# Shaping a nanobody against a STAS domain

The starting design is a 122-residue nanobody modelled against a STAS domain-containing protein from Actinomycetes.

Target: MNTELTLDQTRSDDGALALAATGEIDLSNVGIFTAGLEAALRQTGDVLTVDLTEVNYLDSAAINALFLHADQIRIVANRLLNAILTLSGLADLVPVDIVGGSPT

Starting nanobody: QVQLQESGGGLVQAGGSLRLSCAASGNISGILATGWYRQAPGKEREFVASIRDNGIASYADSVKGRFTISRDNAKNTVYLQMNSLKPEDTAVYYCAVLRLLPDRPGGLRLYWGQGTQVTVSS

Predicted structure:
């Protein structure tokens, strides 16, 4: 039984490729996530945006998968992931943009 | 289960210094990193500094050169030395710990302290 994860490729108006994930990424599904990352990286000559704004949890396997591609990606994430991304040390190697506003 | 107790906050004039402490107790095996976050009124909680179990420290750009994070393993305590304080450093400062879970392969857990207030007057 695998944790639920959905992956989608999107492009911004300037043509930059993003890989968007929804759900949770852990040991049970990290193989699917890694395959999606590598497929998206083959389609871009620039840094890939990894959109984690709809991801609520990363385990150590997920963090390691992102580390493996650190020089090829940037991350956009929600505030729930801020501490995991900064404390794990991933944010030292990968640009991380935390989306979410002031309280409204 | 990890318990975190912050201390060392207070009121200080701009240009002054404070040292924050984060003491960890309980099940402290498997701690991968300890860090500091802060939240000013009406703003999001933001990263300040961290120290990983291998001793490597990281800092937010806004505090580099002014703040230093360090660890005393004998006391299970992490310190944040804050120098050249500015009014914009005013916030509640929170300690956070990232820990590996022994009962879930690959599992990670975050633990948060209660926070300590730092107020920097102009």
């Amino acid at each position: 039984m695998n944790t639920e994860l959905t992956l989608d490729q999107t492009r911004s108006d300037d043509g930059a490729l993003a890989l968007a994930a929804t759900g949770e990424i852990d040991l049970s599904n990290v193989g699917i996530f890694t395959a999606g990352l590598e497929a998206a990286l083959r389609q871009t000559g620039d840094v890939l945006t990894v959109d984690l704004t709809e991801v609520n949890y990363l385990d150590s396997a997920a963090i390691n998968a992102l580390f493996l591609h650190a020089d090829q990606i940037r991350i956009v994430a929600n505030r729930l992931l801020n501490a995991i991304l900064t404390l794990s040390g991933l944010a030292d190697l990968v640009p991380v943009d935390i989306v979410g506003g002031s309280p409204t | 289960q990890v318990q975190l107790q912050e201390s060392g906050g207070g009121l200080v004039q701009a240009g002054g210094s404070l040292r924050l402490s984060c003491a960890a107790s309980g099940n402290i095996s498997g701690i991968l990193a300890t860090g500091w976050y802060r939240q000013a009124p009406g703003k999001e909680r933001e990263f300040v500094a961290s120290i990983r179990d291998n001793g490597i420290a990281s800092y937010a750009d806004s505090v580099k050169g002014r703040f230093t994070i360090s660890r005393d393993n004998a006391k299970n305590t992490v310190y944040l030395q804050m120098n050249s304080l500015k009014p914009e450093d005013t916030a509640v400062y929170y300690c956070a710990v990232l820990r590996l879970l022994p009962d879930r392969p690959g599992g990670l857990r975050l633990y948060w302290g209660q926070g300590t207030q730092v107020t920097v007057s102009s």

Numbering is sequential along each chain and follows no antibody scheme. Every structure and binding outcome here is a prediction, with no experimental measurement behind it.

The nanobody sits across a helical stretch of the target, covering A83, I84, T86 and L87 with its own A33, Y37, F47, L98, L110 and W112. Its CDR3 reaches on to target Y57, D59 and S60. Around the edge, binder E44, R52 and R104 form salt bridges with target R79, D92 and D26, respectively. Each step mutates the running best, initially this design, and is compared with it.

## Step 1: L98->F and L100->I

Both mutations are in CDR3, where L98 rests against target L87 and S88, and L100 grazes target S60. Under this pair, predicted affinity moves sharply downward. No reliable binding arrangement emerges. A rigid ring may fit poorly where leucine sat, though the isoleucine could also contribute.

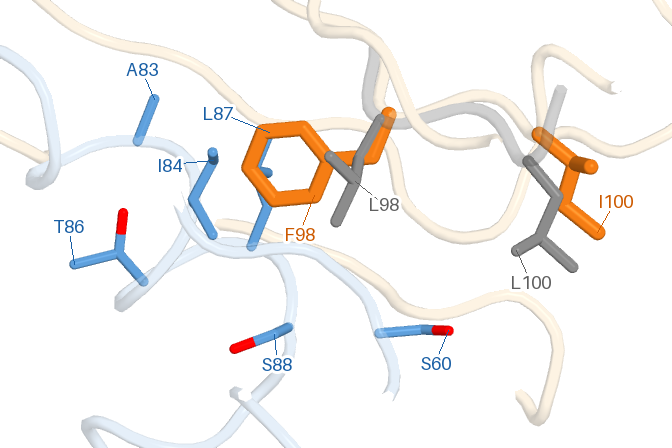
L98->F and L100->I, laid onto the earlier pose near target S60, L87 and S88, with old side chains gray, new ones orange and target residues blue. The close-ups each come from a single predicted structure, whose polar contacts are dashed; the description keeps to bonds found in a majority of the models.

## Step 2: L100->T and G106->Y

In CDR3, L100 only brushes target S60, while G106 hydrogen-bonds to it through the backbone. On a quick pass, the pair seems to help predicted binding, and both mutations are carried forward.

Y106 keeps the backbone bonds and lays its ring against target L27, S60 and A61, while T100 makes no lasting contact. Covering that partly hydrophobic patch is a plausible source of the gain, though the mutations are not tested separately.

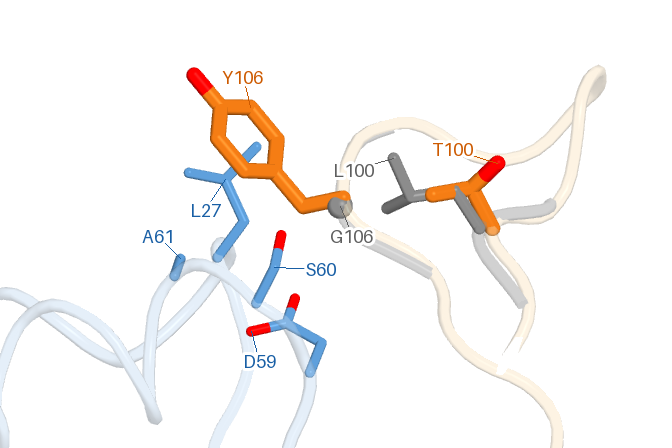
G106->Y and L100->T beside target L27, D59, S60 and A61.

## Step 3: L98->S and Y106->T

Binder L98 touches target L87, and Y106 covers target L27, S60 and A61. After these mutations, the binder is expected to show a large loss in affinity relative to the running best. It has no dependable pose, perhaps because small polar side chains remove hydrophobic cover at both sites at once.

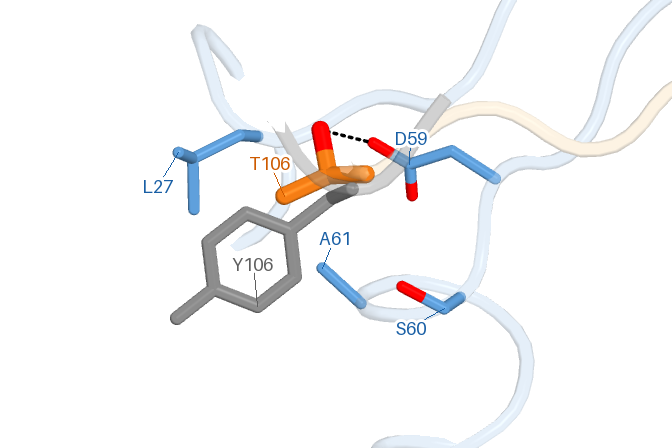
Y106->T near target L27, S60 and A61.

## Step 4: G35->I and V97->Y

G35 in CDR1 and V97 at the base of CDR3 both lie at the fringe of target L87. For predicted binding, the pair is strongly detrimental. The complex cannot be placed with confidence. Both replacements add considerable bulk, which may crowd the interface or the nanobody's own fold.

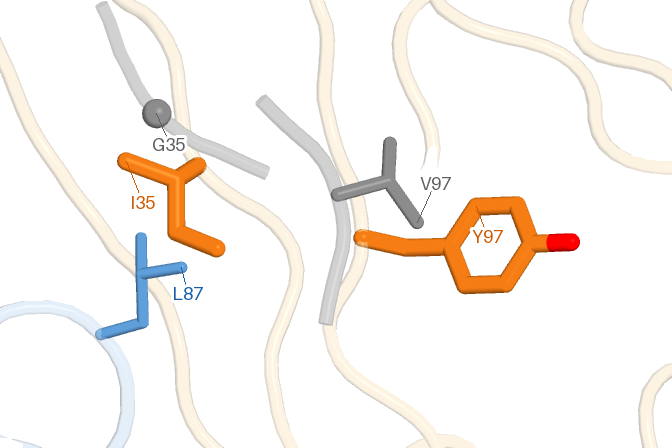
G35->I and V97->Y around target L87.

## Step 5: S58->D and Y106->R

S58 in CDR2 hydrogen-bonds to target D92, and Y106 in CDR3 lies over target L27 and A61. The short version: binding is likely much worse in the model, which finds no convincing pose. Aspartate would bring a negative charge up to D92, and arginine would put a charge on a nonpolar patch. Either could be costly.

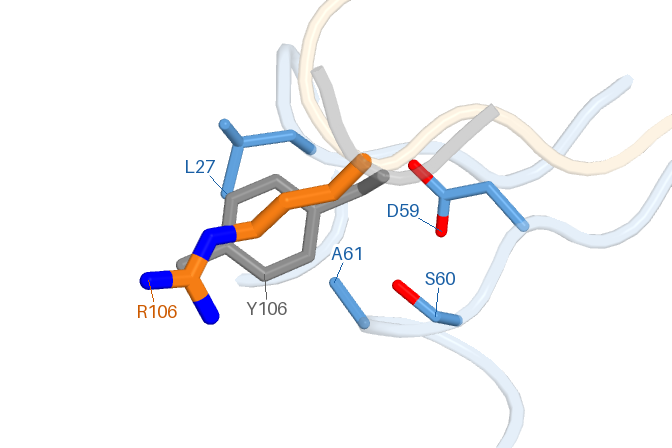
Y106->R near target L27, D59, S60 and A61.

## Step 6: S58->K and Y106->F

The same binder residues change, S58 from its bond with target D92 and Y106 from its seat on target L27, S60 and A61. Under these mutations, computed affinity moves downward.

F106 retains the tyrosine's contacts. K58 leans on D92 without forming a salt bridge, and binder R52 loses touch with target G89. The long lysine may disturb its CDR2 neighbour, but the cause is not isolated.

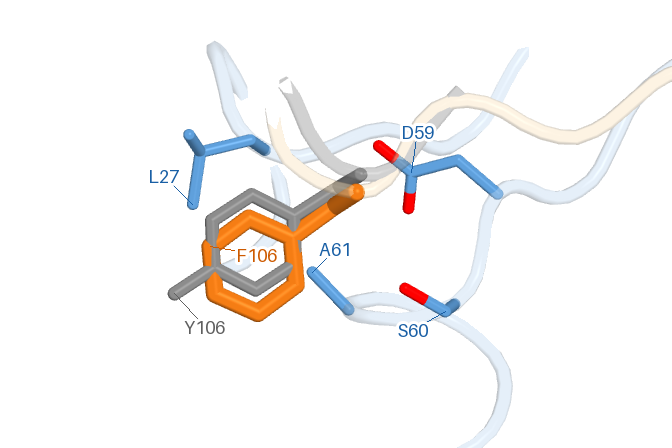
Y106->F against target L27, S60 and A61.

## Step 7: S58->P and P105->S

Binder S58 bonds to target D92, while P105 in CDR3 skims target D59. At a glance, the pair seems to hurt predicted binding badly.

The pose shifts. P58 meets target G89 and D92, and S105 has no stable partner. Binder S50 gains a hold on target L87, but binder R52 swaps target G89 and D92 for N64, and binder Y37 loses its bond to target T86. Adding one proline and removing another probably alters the shape of both loops.

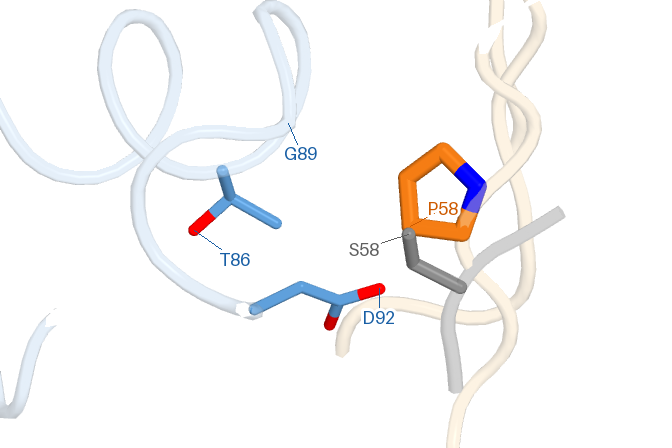
S58->P beside target T86, G89 and D92.

## Step 8: T100->R and L108->W

In CDR3, T100 has no regular partner, while L108 touches target D59 and S60 and bonds to target Y57 through its backbone. With these mutations, the binder should show a gain in modelled affinity, and the variant becomes the running best.

W108 keeps those interactions, extends its packing to target Y57 and I63, and hydrogen-bonds to the backbone of target L58. An indole suits such a site, offering a broad face and an NH donor. R100 stays out of contact, so tryptophan is the likelier contributor. Binder Y37 and Y106 give up some packing, on target L87 and S60 respectively.

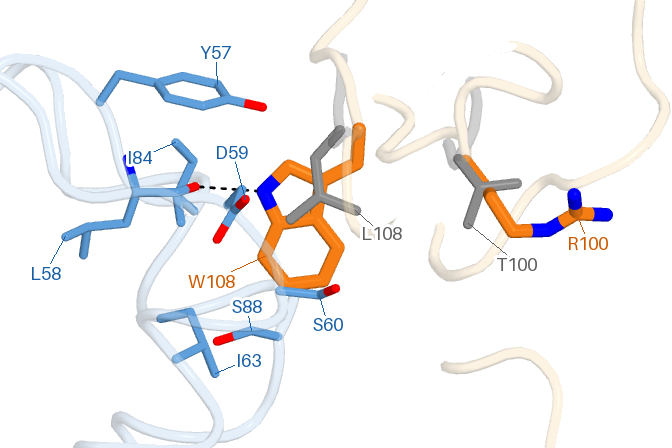
L108->W and T100->R with target Y57, L58, D59, S60 and I63.

## Step 9: Y106->S and G107->T

Binder Y106 covers target L27 and A61, and neighbouring G107 passes lightly by target Y57 and D59. For binding, the pair is predicted to be heavily detrimental.

S106 keeps the backbone bonds to target S60 but loses the ring's packing, and T107 only grazes Y57. Binder W108 also loses its packing against Y57 and D59 and its bond to target L58. The loop may need glycine's flexibility to seat the tryptophan.

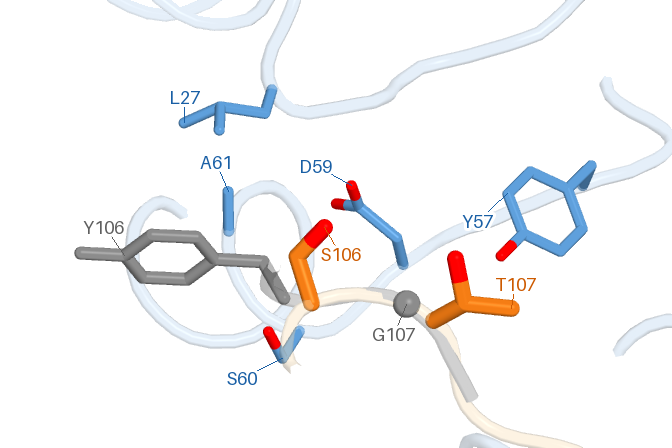
Y106->S and G107->T near target L27, Y57, D59, S60 and A61.

## Step 10: L32->Y and A96->V

L32 in CDR1 makes no consistent contact, and A96 in CDR3 just reaches target L87. In short, the prediction is better binding, and both mutations are kept.

Y32 rests on target S88 and hydrogen-bonds to its backbone, while V96 fills in against L87. Binder Y37 moves its hydrogen bond from target T86 to N82, and binder R104 regains its salt bridge with target D26. Both replacements seem to close gaps along the helix, so the credit cannot be divided.

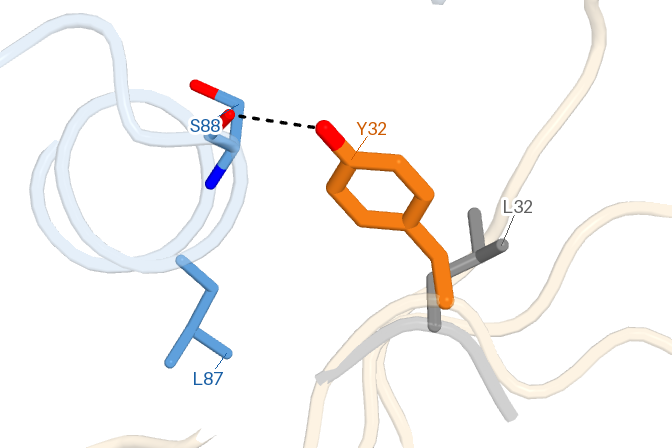
L32->Y beside target L87 and S88.

## Step 11: Y32->W and R52->S

Binder Y32 and R52 both now bond to the backbone of target S88, and R52 also touches target G89. Under this pair, expected affinity drops steeply.

W32 reproduces the tyrosine's contacts and binder L98 picks up S88, but S52 no longer holds the target. Losing arginine's reach to the helix end is the more apparent explanation.

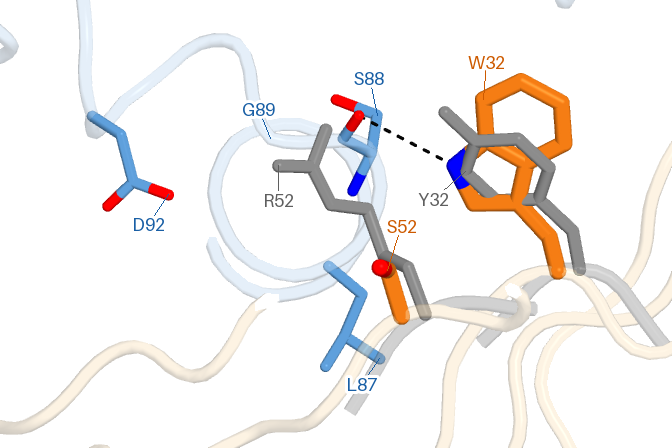
Y32->W and R52->S around target S88, G89 and D92.

## Step 12: Y32->F and W108->V

Binder Y32 engages target S88, while W108 spans target Y57, L58, D59, S60, I63 and now S88. A quick look suggests that the pair greatly hurts predicted binding.

F32 makes no persistent contact. V108 keeps only the backbone bond to Y57 and packing against D59, although binder L98 gains S88. Valine is probably too small for the space the indole fills.

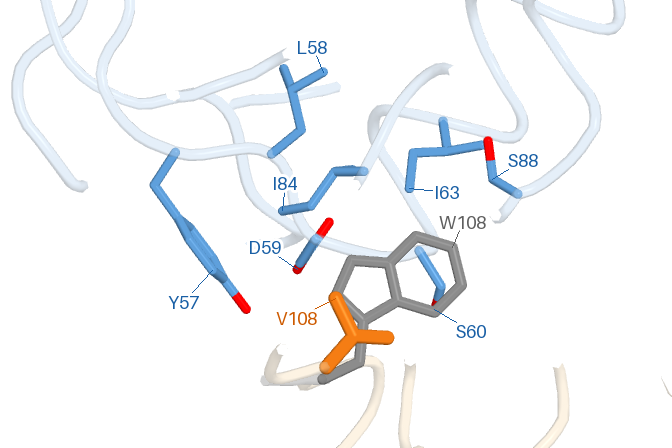
W108->V among target Y57, L58, D59, S60, I63 and S88.

## Step 13: R52->T and R104->W

R52 in CDR2 holds target S88 and G89, and R104 in CDR3 pairs with target D26. After these mutations, the binder is predicted to lose much affinity relative to the running best.

Neither new side chain keeps a target contact, and added packing between binder Y37 and target N82 evidently does not compensate. The result fits step 11, though the lost salt bridge may matter too.

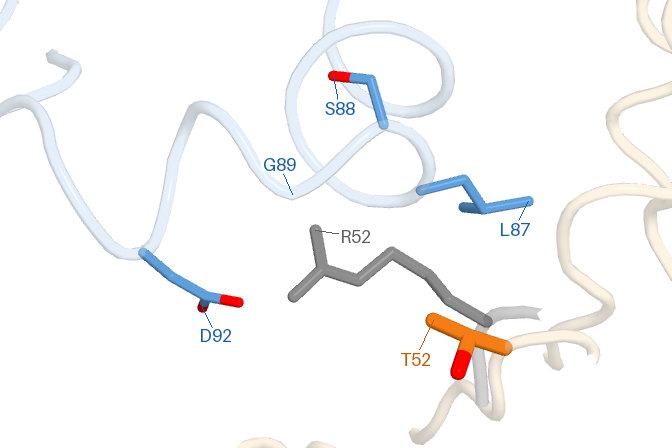
R52->T near target S88, G89 and D92.

## Step 14: S58->R and Y106->S

Binder S58 bonds to target D92, and Y106 covers target L27 and A61. For modelled binding, the pair is about neutral, and the running best stands.

R58 forms a salt bridge with D92. S106 loses L27 but touches A61 and keeps the backbone bonds to target S60. The new charge pair may offset the missing ring. Serine being tolerated here also casts suspicion on G107->T in step 9.

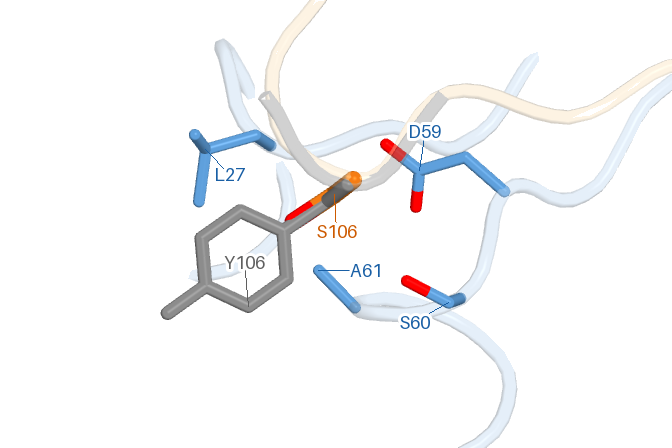
Y106->S beside target L27, S60 and A61.

## Step 15: Y32->F and S58->G

Each of these binder residues supplies a hydrogen bond, Y32 to the backbone of target S88 and S58 to target D92. The short version: likely no real change in computed binding, and the variant is not adopted.

F32 still rests on S88, while G58 has no partner. Both bonds therefore look dispensable, which points to W108->V as the main problem in step 12.

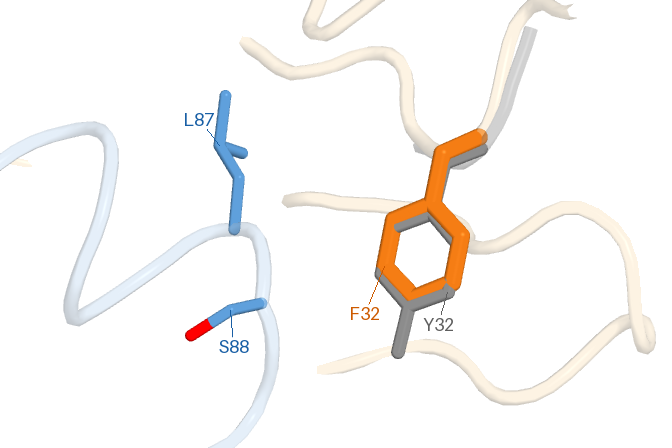
Y32->F against target L87 and S88.

## Step 16: A33->L and L110->Q

A33 in CDR1 sits against target L87, and L110 in CDR3 against target A83 and I84. Under these mutations, predicted affinity falls a long way. No trustworthy pose remains. Leucine may overfill the alanine's space, while glutamine brings a polar amide onto a hydrophobic surface.

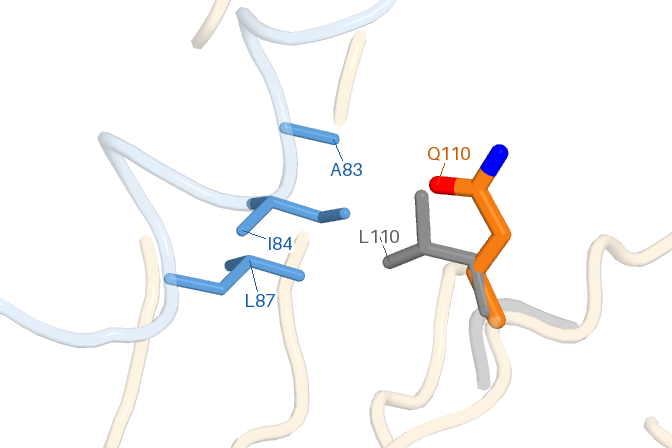
L110->Q, laid onto the earlier pose by target A83, I84 and L87.

## Step 17: L98->M and Y106->M

Binder L98 contacts target L87, and Y106 contacts target L27 and A61. On a quick pass, the pair seems to hurt modelled binding severely.

M98 reaches target I84, L87 and S88, and M106 keeps the tyrosine's partners, while binder L110 loses I84. The contacts do not readily explain so large a drop, though M98 may be displacing L110.

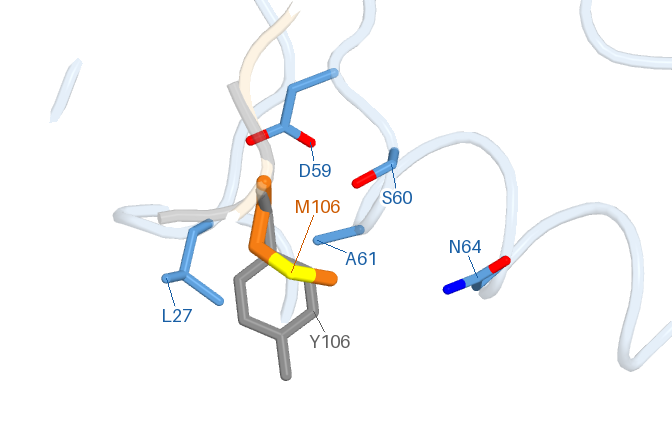
Y106->M near target L27, S60, A61 and N64.

## What this target wants

The best design overall comes from step 10. It carries L32->Y, A96->V, L100->R, G106->Y and L108->W, has a confidently modelled interface, and is predicted to bind far better than the start.

Final nanobody: QVQLQESGGGLVQAGGSLRLSCAASGNISGIYATGWYRQAPGKEREFVASIRDNGIASYADSVKGRFTISRDNAKNTVYLQMNSLKPEDTAVYYCVVLRRLPDRPYGWRLYWGQGTQVTVSS

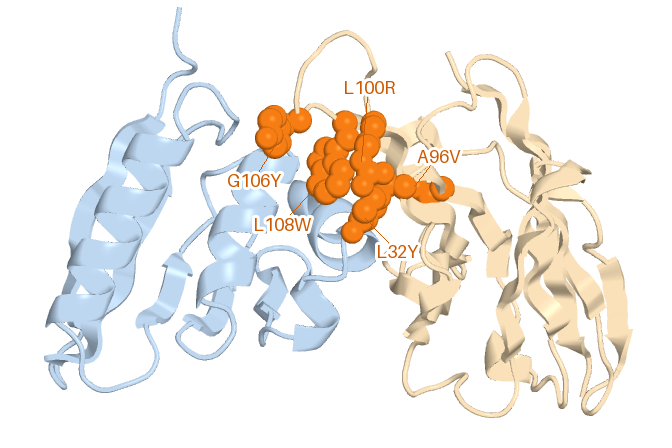
The whole final complex, with the target pale blue, the binder pale orange and side chains that differ from the start as orange spheres.

The predictions favor closely fitted hydrophobic cover over target A83, I84, T86 and L87, supplied by binder A33, V96, L98 and L110 with framework Y37, F47 and W112. Every variant that replaces L98 fares much worse, though always alongside a second mutation.

At the target's Y57 to I63 stretch, they favor a large aromatic donor at binder 108, glycine at 107, and backbone bonding from 106 to target S60. Tyrosine at 106 adds cover for target L27 and A61, though serine is tolerated alongside R58. At the rim, they favor an aromatic at binder 32 and arginine at 52 for target S88 and G89, with binder E44 and R104 facing target R79 and D26. Binder 100 makes no steady contact, and 58 accepts serine, arginine or glycine in the combinations tried.

Since all mutations come in pairs, the cautions are inferences. The models argue against extra bulk at binder 33, 35 and 97, polar groups at 98 and 110, short side chains at 52 and 108, and proline or a negative charge opposite target D92.